# Designing a minibinder against UDP-2,3-diacylglucosamine hydrolase

A tryptophan on one helix is the landmark of this site on UDP-2,3-diacylglucosamine hydrolase, an enzyme of lipid A synthesis, here from Actinobacillus succinogenes. The site also holds phenylalanines and aliphatic side chains, along with lysines and arginines.

Target sequence: MHKTYFIADLHLSETRPNLTALFVDFMQHLAPDADAVYILGDLFDFWIGDDERSPLIDTVKNQIRTLVQQGVPCYFIHGNRDFLLGKRFAGDCGLRLLPEYQVIDLYGEPTLICHGDTLCTDDLHYQAFRRKVHRPWLQWLFRRLPLKVRLKIAQNIRTKSSRDKQNKSQAIMDVNPEFTRRIFERFQVKRLIHGHTHRQNIHQIPPHFERIVLGDWGETASILEVTPQDIRFRQ

Starting binder, 64 residues: PSPFDPDTPDGRERRERLIRQAIAAVELILFVQGGGSSQDPLFIALLAEVEAVDFEEMDAFLRQ

Predicted structure:
């Protein structure tokens, strides 16, 4: 039986246990039949560091560990909410970390996978942030701070940004079409799978390109199933 | 003589700036991971502080 699952933008958190239940259900009932599972970022709504322990984190680790022990590899590309998810978490559960762009052989079709935030090149401030966050000193500093300090800073930042309640959430910026077209050429692929924008769709782009956007999780899970014969979203 | 010597006025001032820049960088990371908008004035202010960082200077400071 040949199928591969792609998910992204679950945004799991302690305050939304329904999403965790959907993840557990997927990992227990669909994922075991797959050749592989790819998580294209934003698995967690927030990532303070690999040294945090919580019932949510333990549940997620246990589900991934169980799946990997059953012989189904589980891969992860970082998202903007969990880009500091590191080797300690991955090593604990057997999650395989991938670079921000990865070409995979998907049943004979070379396919580019990424989270999708890098495709939103019109968001100049965010792209400038991304270039800075990959500096080694910044990640080193973040990881060297005691967990209590990181949690306190996180609390203070949430207080400073409380005005989000008064402003309606802005729609996530969509991908830049010209940059996205160049990505197909750069990686020599006809198919791209990504998340981030939450605009679940399968775009056919002339002459023969296909851009598949994973949805975010909410009342239902957004799960892409790829087989040698078909590509579809499941429920 | 360390350029970060806290017993000199120049070294003290340099240390204070570098500490503030380091804190701003951590704040920016946590703001983004918390779902903060890149259009938020707080994001823009924090990014401007991080953009002012001299990476060689910061690296030297953190390694001492």
């Amino acid at each position: 039986m040949h199928k591969t699952y792609f998910i992204a933008d679950l945004h799991l958190s302690e305050t939304r246990p329904n999403l965790t239940a959907l993840f557990v259900d997927f990992m227990q009932h669909l994922a075991p039949d797959a050749d592989a599972v790819y998580i294209l970022g934003d698995l967690f709504d927030f990532w303070i560091g690999d040294d945090e322990r919580s019932p949510l984190i333990d549940t997620v680790k246990n589900q991934i560990r169980t799946l990997v022990q059953q012989g189904v590899p589980c891969y992860f590309i970082h998202g903007n909410r969990d880009f500091l998810l590191g080797k300690r978490f991955a090593g604990d559960c057997g999650l395989r970390l991938l670079p921000e762009y990865q070409v995979i052989d998907l049943y004979g079709e070379p396919t580019l996978i990424c989270h999708g935030d890098t495709l939103c090149t019109d968001d100049l401030h965010y792209q400038a942030f991304r270039r800075k966050v990959h500096r080694p000193w910044l990640q080193w500093l973040f990881r060297r701070l005691p967990l209590k300090v990181r949690l306190k800073i996180a609390q203070n930042i949430r207080t400073k940004s409380s005005r989000d309640k008064q402003n309606k959430s802005q729609a996530i910026m969509d991908v830049n079409p010209e940059f996205t077209r160049r990505i197909f050429e750069r990686f020599q692929v006809k198919r791209l799978i990504h998340g981030h924008t939450h605009r679940q769709n399968i775009h056919q782009i002339p002459p023969h390109f296909e851009r598949i956007v994973l949805g975010d999780w909410g009342e239902t899970a957004s799960i892409l199933e790829v087989t040698p014969q078909d590509i579809r979203f499941r429920q | 003589p360390s350029p970060f010597d806290p017993d000199t006025p120049d070294g003290r001032e340099r240390r204070e700036r570098l500490i503030r820049q380091a804190i701003a960088a951590v704040e920016l990371i946590l703001f983004v991971q918390g779902g903060g908008s890149s259009q938020d004035p707080l994001f823009i202010a924090l990014l401007a502080e991080v953009e002012a960082v001299d990476f060689e200077e910061m690296d030297a400071f953190l390694r001492q």

The binder's first helix lies against target Phe46, Phe83, Phe142 and Ile153. Its second crosses target His125 and Phe129, and its third meets that tryptophan, Trp137.

Structures and outcomes alike are computed rather than measured, with each variant judged on its predicted interface. Every round makes changes to the parent sequence, the best binder so far.

## Round 1

Problem: What happens with Ile29 to Ala, Asp40 to His and Leu42 to Phe?

Solution: The variant scores slightly above the start and becomes the parent sequence. In the first helix, Ala29 keeps target Phe83 but gives up Val133, Leu138 and Phe142. In the loop, His40 removes a negative charge near target Asp164, while Phe42 in the second helix reaches target Ile157 as well as Lys160. Less repulsion and new packing may offset the losses.

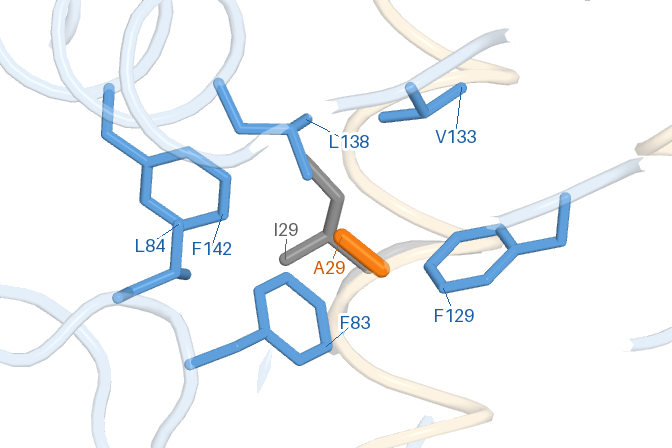
Ile29 to Ala near target Phe83, Val133, Leu138 and Phe142, with the old side chain gray, the new one orange and target residues blue. Only one of the repeated predictions is pictured each time, with dashes for its possible hydrogen bonds; a bond that most other predictions lack is treated as absent in the text.

## Round 2

Problem: How do Gln33 to Ala, Gly34 to Gln and Ile44 to Gln fare?

Solution: Together they score below the parent sequence. In the first helix, Gln33 hydrogen-bonds to the target backbone at Trp47, Phe83 and Leu84, whereas alanine only touches Phe46. Gln34 gains a bond to the backbone of target Ala154, apparently too little compensation here. Position 44 meets target His125 either way.

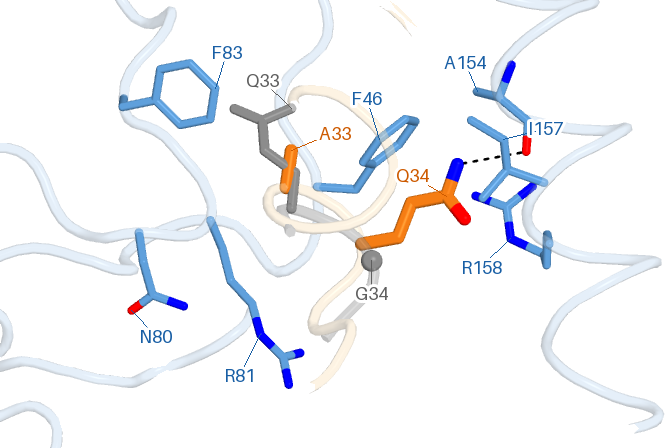
Gln33 to Ala and Gly34 to Gln near target Phe46, Phe83 and Ala154.

## Round 3

Problem: What if Gln33 to Ala comes with Leu28 to Ala?

Solution: The pair scores far below the parent sequence. The binder cannot be placed reliably, so its new contacts are unknown. Leu28 in the first helix normally rests on target Phe129, and shortening it may remove a hydrophobic support.

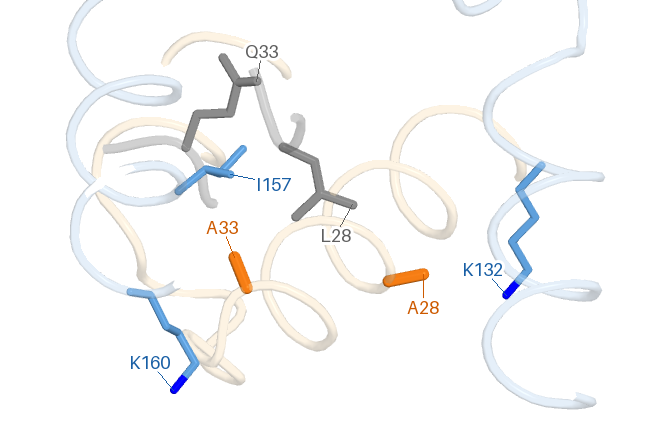
Gln33 to Ala and Leu28 to Ala, with the old binder overlaid on the new pose, and target Lys132, Ile157 and Lys160.

## Round 4

Problem: Where do Leu30 to Ile, Phe42 to Gln and Leu62 to Arg lead?

Solution: This design scores below the parent sequence. Ile30, branched nearer the backbone, loses target Phe142. Gln42 only grazes target Ile157 and Lys160, which the phenyl ring covers. In the third helix, Arg62 keeps target Trp140 and adds Trp137, but a backbone bond to Arg144 goes. Thinner hydrophobic packing is a plausible cause.

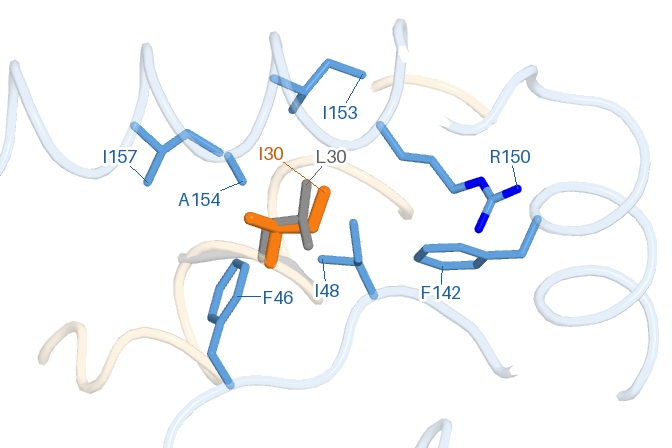
Leu30 to Ile among target Phe46, Phe142, Ile153 and Ile157.

## Round 5

Problem: What does Val50 to Leu do alone?

Solution: It scores far below the parent sequence. Val50, in the second helix, just brushes target Lys132 and Val133, yet with leucine the binder's placement becomes uncertain. Such light contacts do not explain the drop.

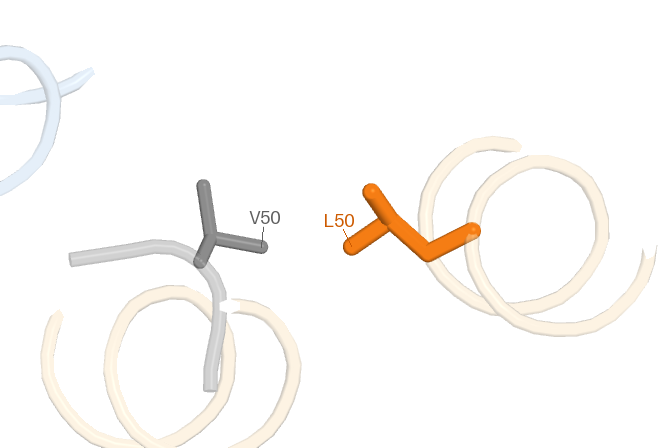
Val50 to Leu, with the old binder overlaid on the new pose and no target residue close enough to draw.

## Round 6

Problem: And Gln33 to Ala by itself?

Solution: Alanine scores below the parent's glutamine. It still touches target Phe46 and Arg81, but a methyl group cannot replace the amide's bonds to the target backbone, which probably help in this setting. The steeper fall in round 3 points to an added cost from shortening binder Leu28.

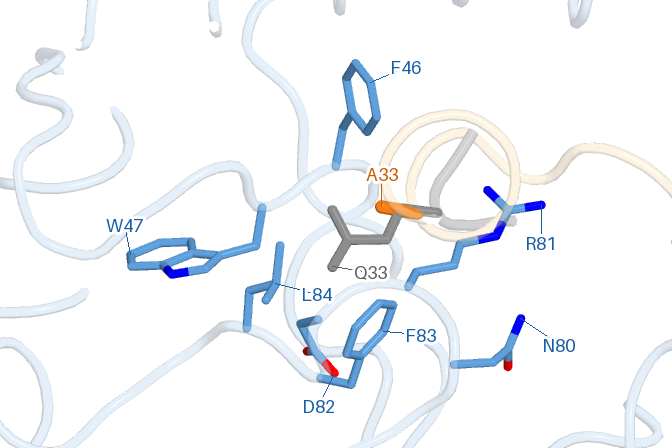
Gln33 to Ala beside target Phe46, Trp47, Arg81, Phe83 and Leu84.

## Round 7

Problem: How does Phe55 to Met, in the third helix, compare?

Solution: Methionine scores above the parent sequence and is carried forward. Both side chains lie against target Lys132 and Trp137. A flexible chain may fit there more easily than a rigid ring, though the unchanged partners leave the reason open.

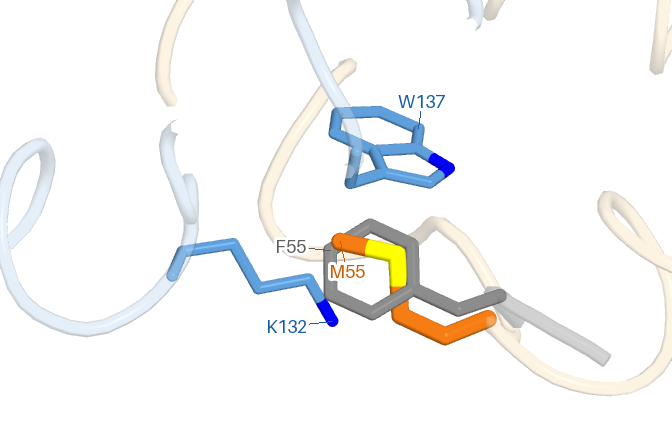
Phe55 to Met beside target Lys132 and Trp137.

## Round 8

Problem: What comes of Ala25 to Gly, Gln33 to Ala and Gly34 to Gln?

Solution: The trio scores above the parent sequence and replaces it. Gly25 only skims target Trp137 and Leu138. Ala33 loses the amide's bonds but touches target Phe46 and Phe83, and its backbone bonds to Arg81. Where glycine offers a backbone bond to target Ser161, Gln34 lies against Phe46 and Ala154 and bonds to Arg81, Ala154 and Ser161.

This network may substitute for that of Gln33. The same changes at 33 and 34 appear in round 2, so their value seems to depend on the rest of the binder.

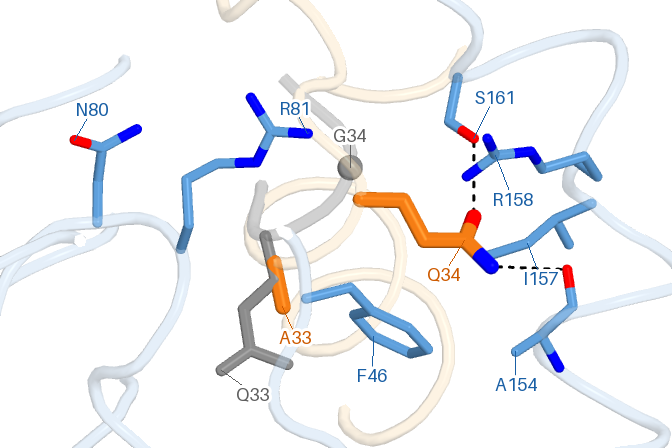
Gln33 to Ala and Gly34 to Gln near target Phe46, Arg81, Ala154 and Ser161.

## Round 9

Problem: What follows from Gly25 to Ala, Gln34 to Gly and Met55 to Asp?

Solution: The result scores above the parent sequence, and all three changes are kept. Ala25 settles against target Trp137 and Leu138, while Gly34 gives up the glutamine's bonds. Met55 by now touches only target Arg135, whereas Asp55 forms a salt bridge with it and a hydrogen bond to Trp137. A carboxylate suits both partners, although its contribution is not isolated.

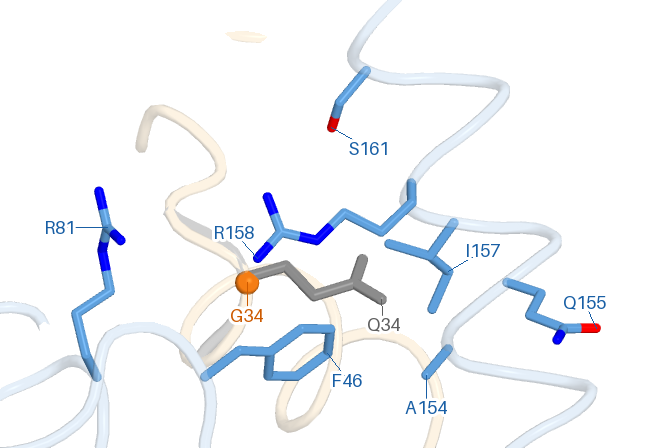
Gln34 to Gly near target Phe46, Arg81, Ala154 and Ser161.

## Round 10

Problem: How do Ala33 to Lys, Phe42 to Leu and Asp59 to Glu turn out?

Solution: They score far below the parent sequence. Lys33 gains contacts, including a bond to the backbone of target Trp47, but brings positive charge near Arg81. Leu42 loses target Ile157, and Glu59 leans more fully on Trp137. Charge repulsion may contribute to the fall.

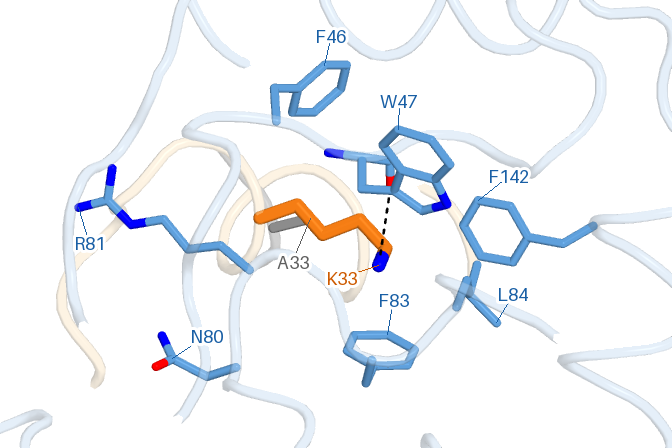
Ala33 to Lys beside target Phe46, Trp47, Arg81 and Phe83.

## Round 11

Problem: What about Ala22 to Trp, Ala33 to Gln and Val53 to Tyr?

Solution: This combination scores far below the parent sequence. Gln33 regains the backbone of target Trp47, and Tyr53 adds bonds to target Lys132. Trp22 covers target Leu138, Leu141 and Leu145, but binder Val26 loses the latter two and Ala25 loses target Trp137. The bulky rings may displace existing packing.

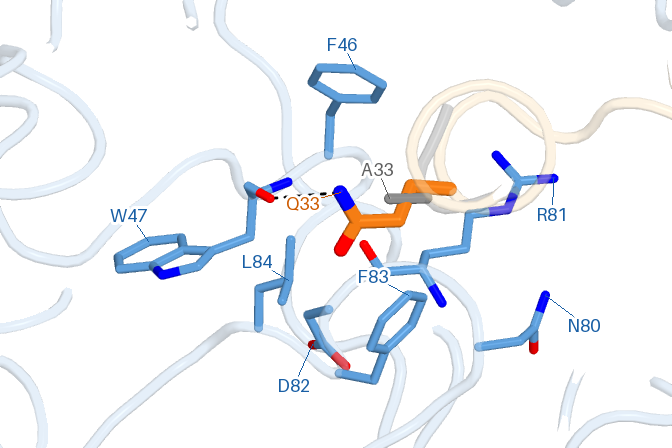
Ala33 to Gln beside target Phe46, Trp47, Arg81 and Phe83.

## Round 12

Problem: How does Val50 to Leu fare in the present parent sequence?

Solution: Leucine scores far below valine again. Val50 rests against target Lys132, while the variant has no dependable placement from which to read a cause.

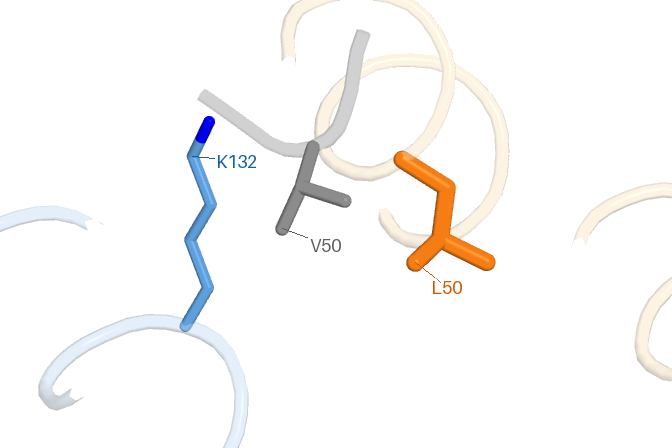
Val50 to Leu with target Lys132.

## Round 13

Problem: What is the effect of Leu28 to Ala, Ile44 to Arg and Val53 to Ala?

Solution: The variant scores far below the parent sequence, and its position on the target is uncertain. The original residues touch target Phe129, His125 and Trp137, respectively. Disturbing these supports together may be too much, though blame cannot be divided among them.

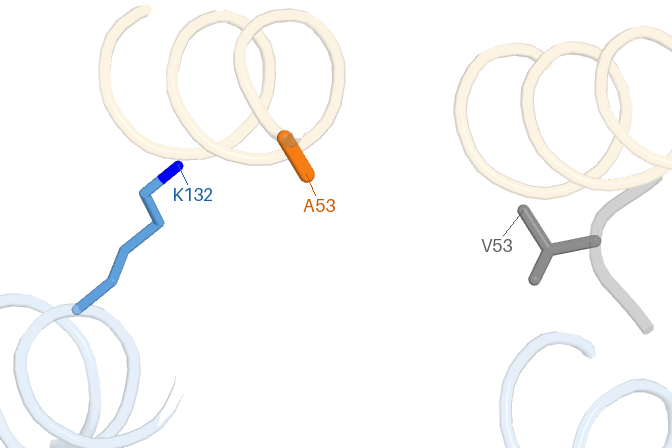
Val53 to Ala, with the old binder overlaid on the new pose, and target Lys132.

## Round 14

Problem: What does Val53 to Trp do in the loop before the third helix?

Solution: Tryptophan scores far below the parent's valine. Valine fits against target Trp137, and the much larger ring may lack room there, but the predicted arrangement is too uncertain to confirm this.

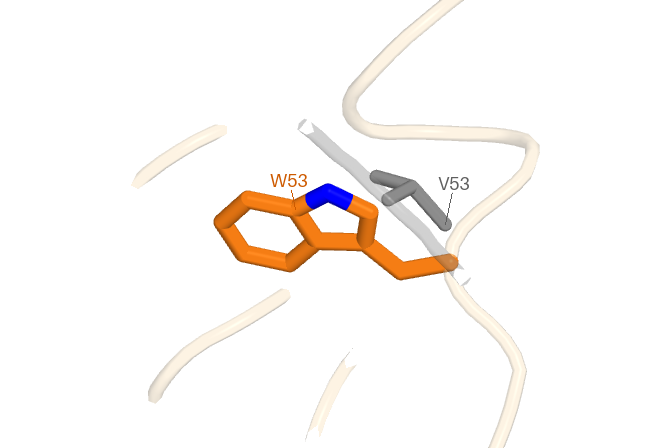
Val53 to Trp, with the old binder overlaid on the new pose and no target residue close enough to draw.

## Round 15

Problem: Where do Ile19 to Ala, Phe42 to Leu and Glu51 to Leu land?

Solution: They score about level with the parent sequence, which stays. Position 19 has no lasting target contact in either form, and position 51 meets target Lys132 in both. Leu42 keeps target Ile157 and Lys160 and adds Ser161, suggesting that this leucine alone does not account for round 10.

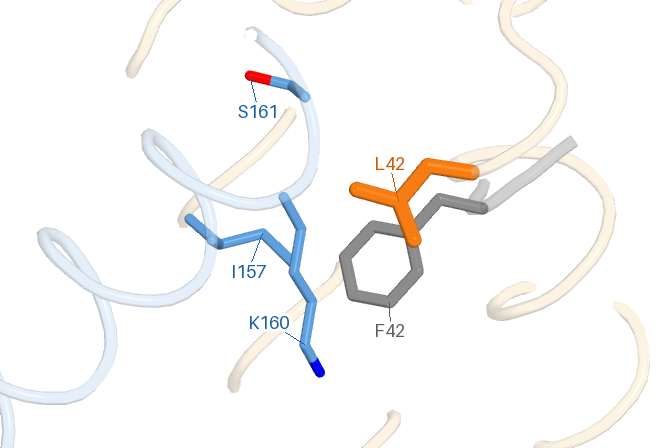
Phe42 to Leu beside target Ile157, Lys160 and Ser161.

## Round 16

Problem: What happens when Gly34 to Gln accompanies Val50 to Leu?

Solution: The pair scores slightly above the parent sequence and is kept. Where glycine only grazes target Phe46 and Arg81, Gln34 rests on Phe46 and Ala154 and bonds to the latter's backbone. Leu50 keeps target Lys132 and adds Trp137. Only Gln34 separates this variant from that of round 12, so it appears to make leucine tolerable, perhaps by steadying the first helix on the target.

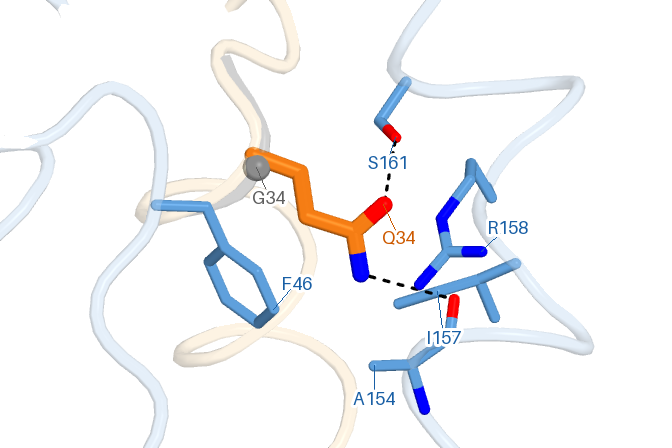
Gly34 to Gln near target Phe46, Ala154 and Arg158.

## What this target wants

The best design overall comes from round 16 and scores far above the start. It carries Ile29 to Ala, Gln33 to Ala, Gly34 to Gln, Asp40 to His, Leu42 to Phe, Val50 to Leu and Phe55 to Asp.

Final sequence: PSPFDPDTPDGRERRERLIRQAIAAVELALFVAQGGSSQHPFFIALLAELEAVDDEEMDAFLRQ

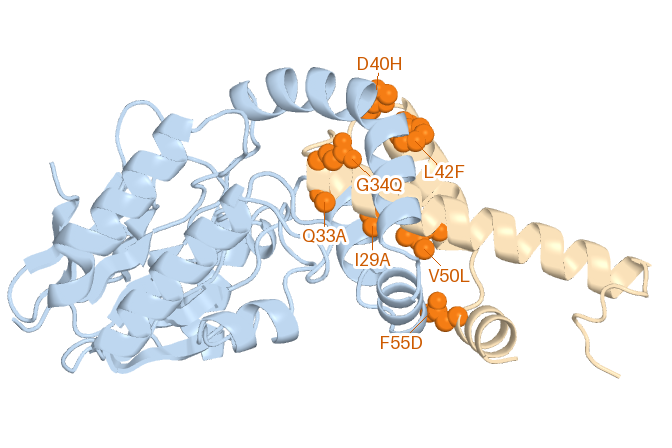
The whole final complex, with the target pale blue, the binder pale orange and side chains that differ from the start as orange spheres.

The predictions favor a hydrophobic first helix, with Val26 on target Leu141 and Phe142, Leu28 on Phe129, and Leu30 among Phe46, Phe142 and Ile153. Alanine suffices at binder positions 25, 29 and 33. A glutamine reaching the target backbone can help, from 33 in the early designs or from 34 in the final one.

Further along, they favor Phe or Leu at 42 against target Ile157 and Lys160, and nonpolar residues at 43, 44 and 47 by target His125. Around target Trp137, the preferred design has compact Val53, nonpolar Met58 and Leu62, and Asp55, which also pairs with target Arg135.

The predictions disfavor a large ring at 53 and Leu50 without Gln34. Less certainly, since the evidence comes from combined changes, they argue against shortening Leu28, putting lysine at 33 near target Arg81, or leaving an acid at 40 beside target Asp164.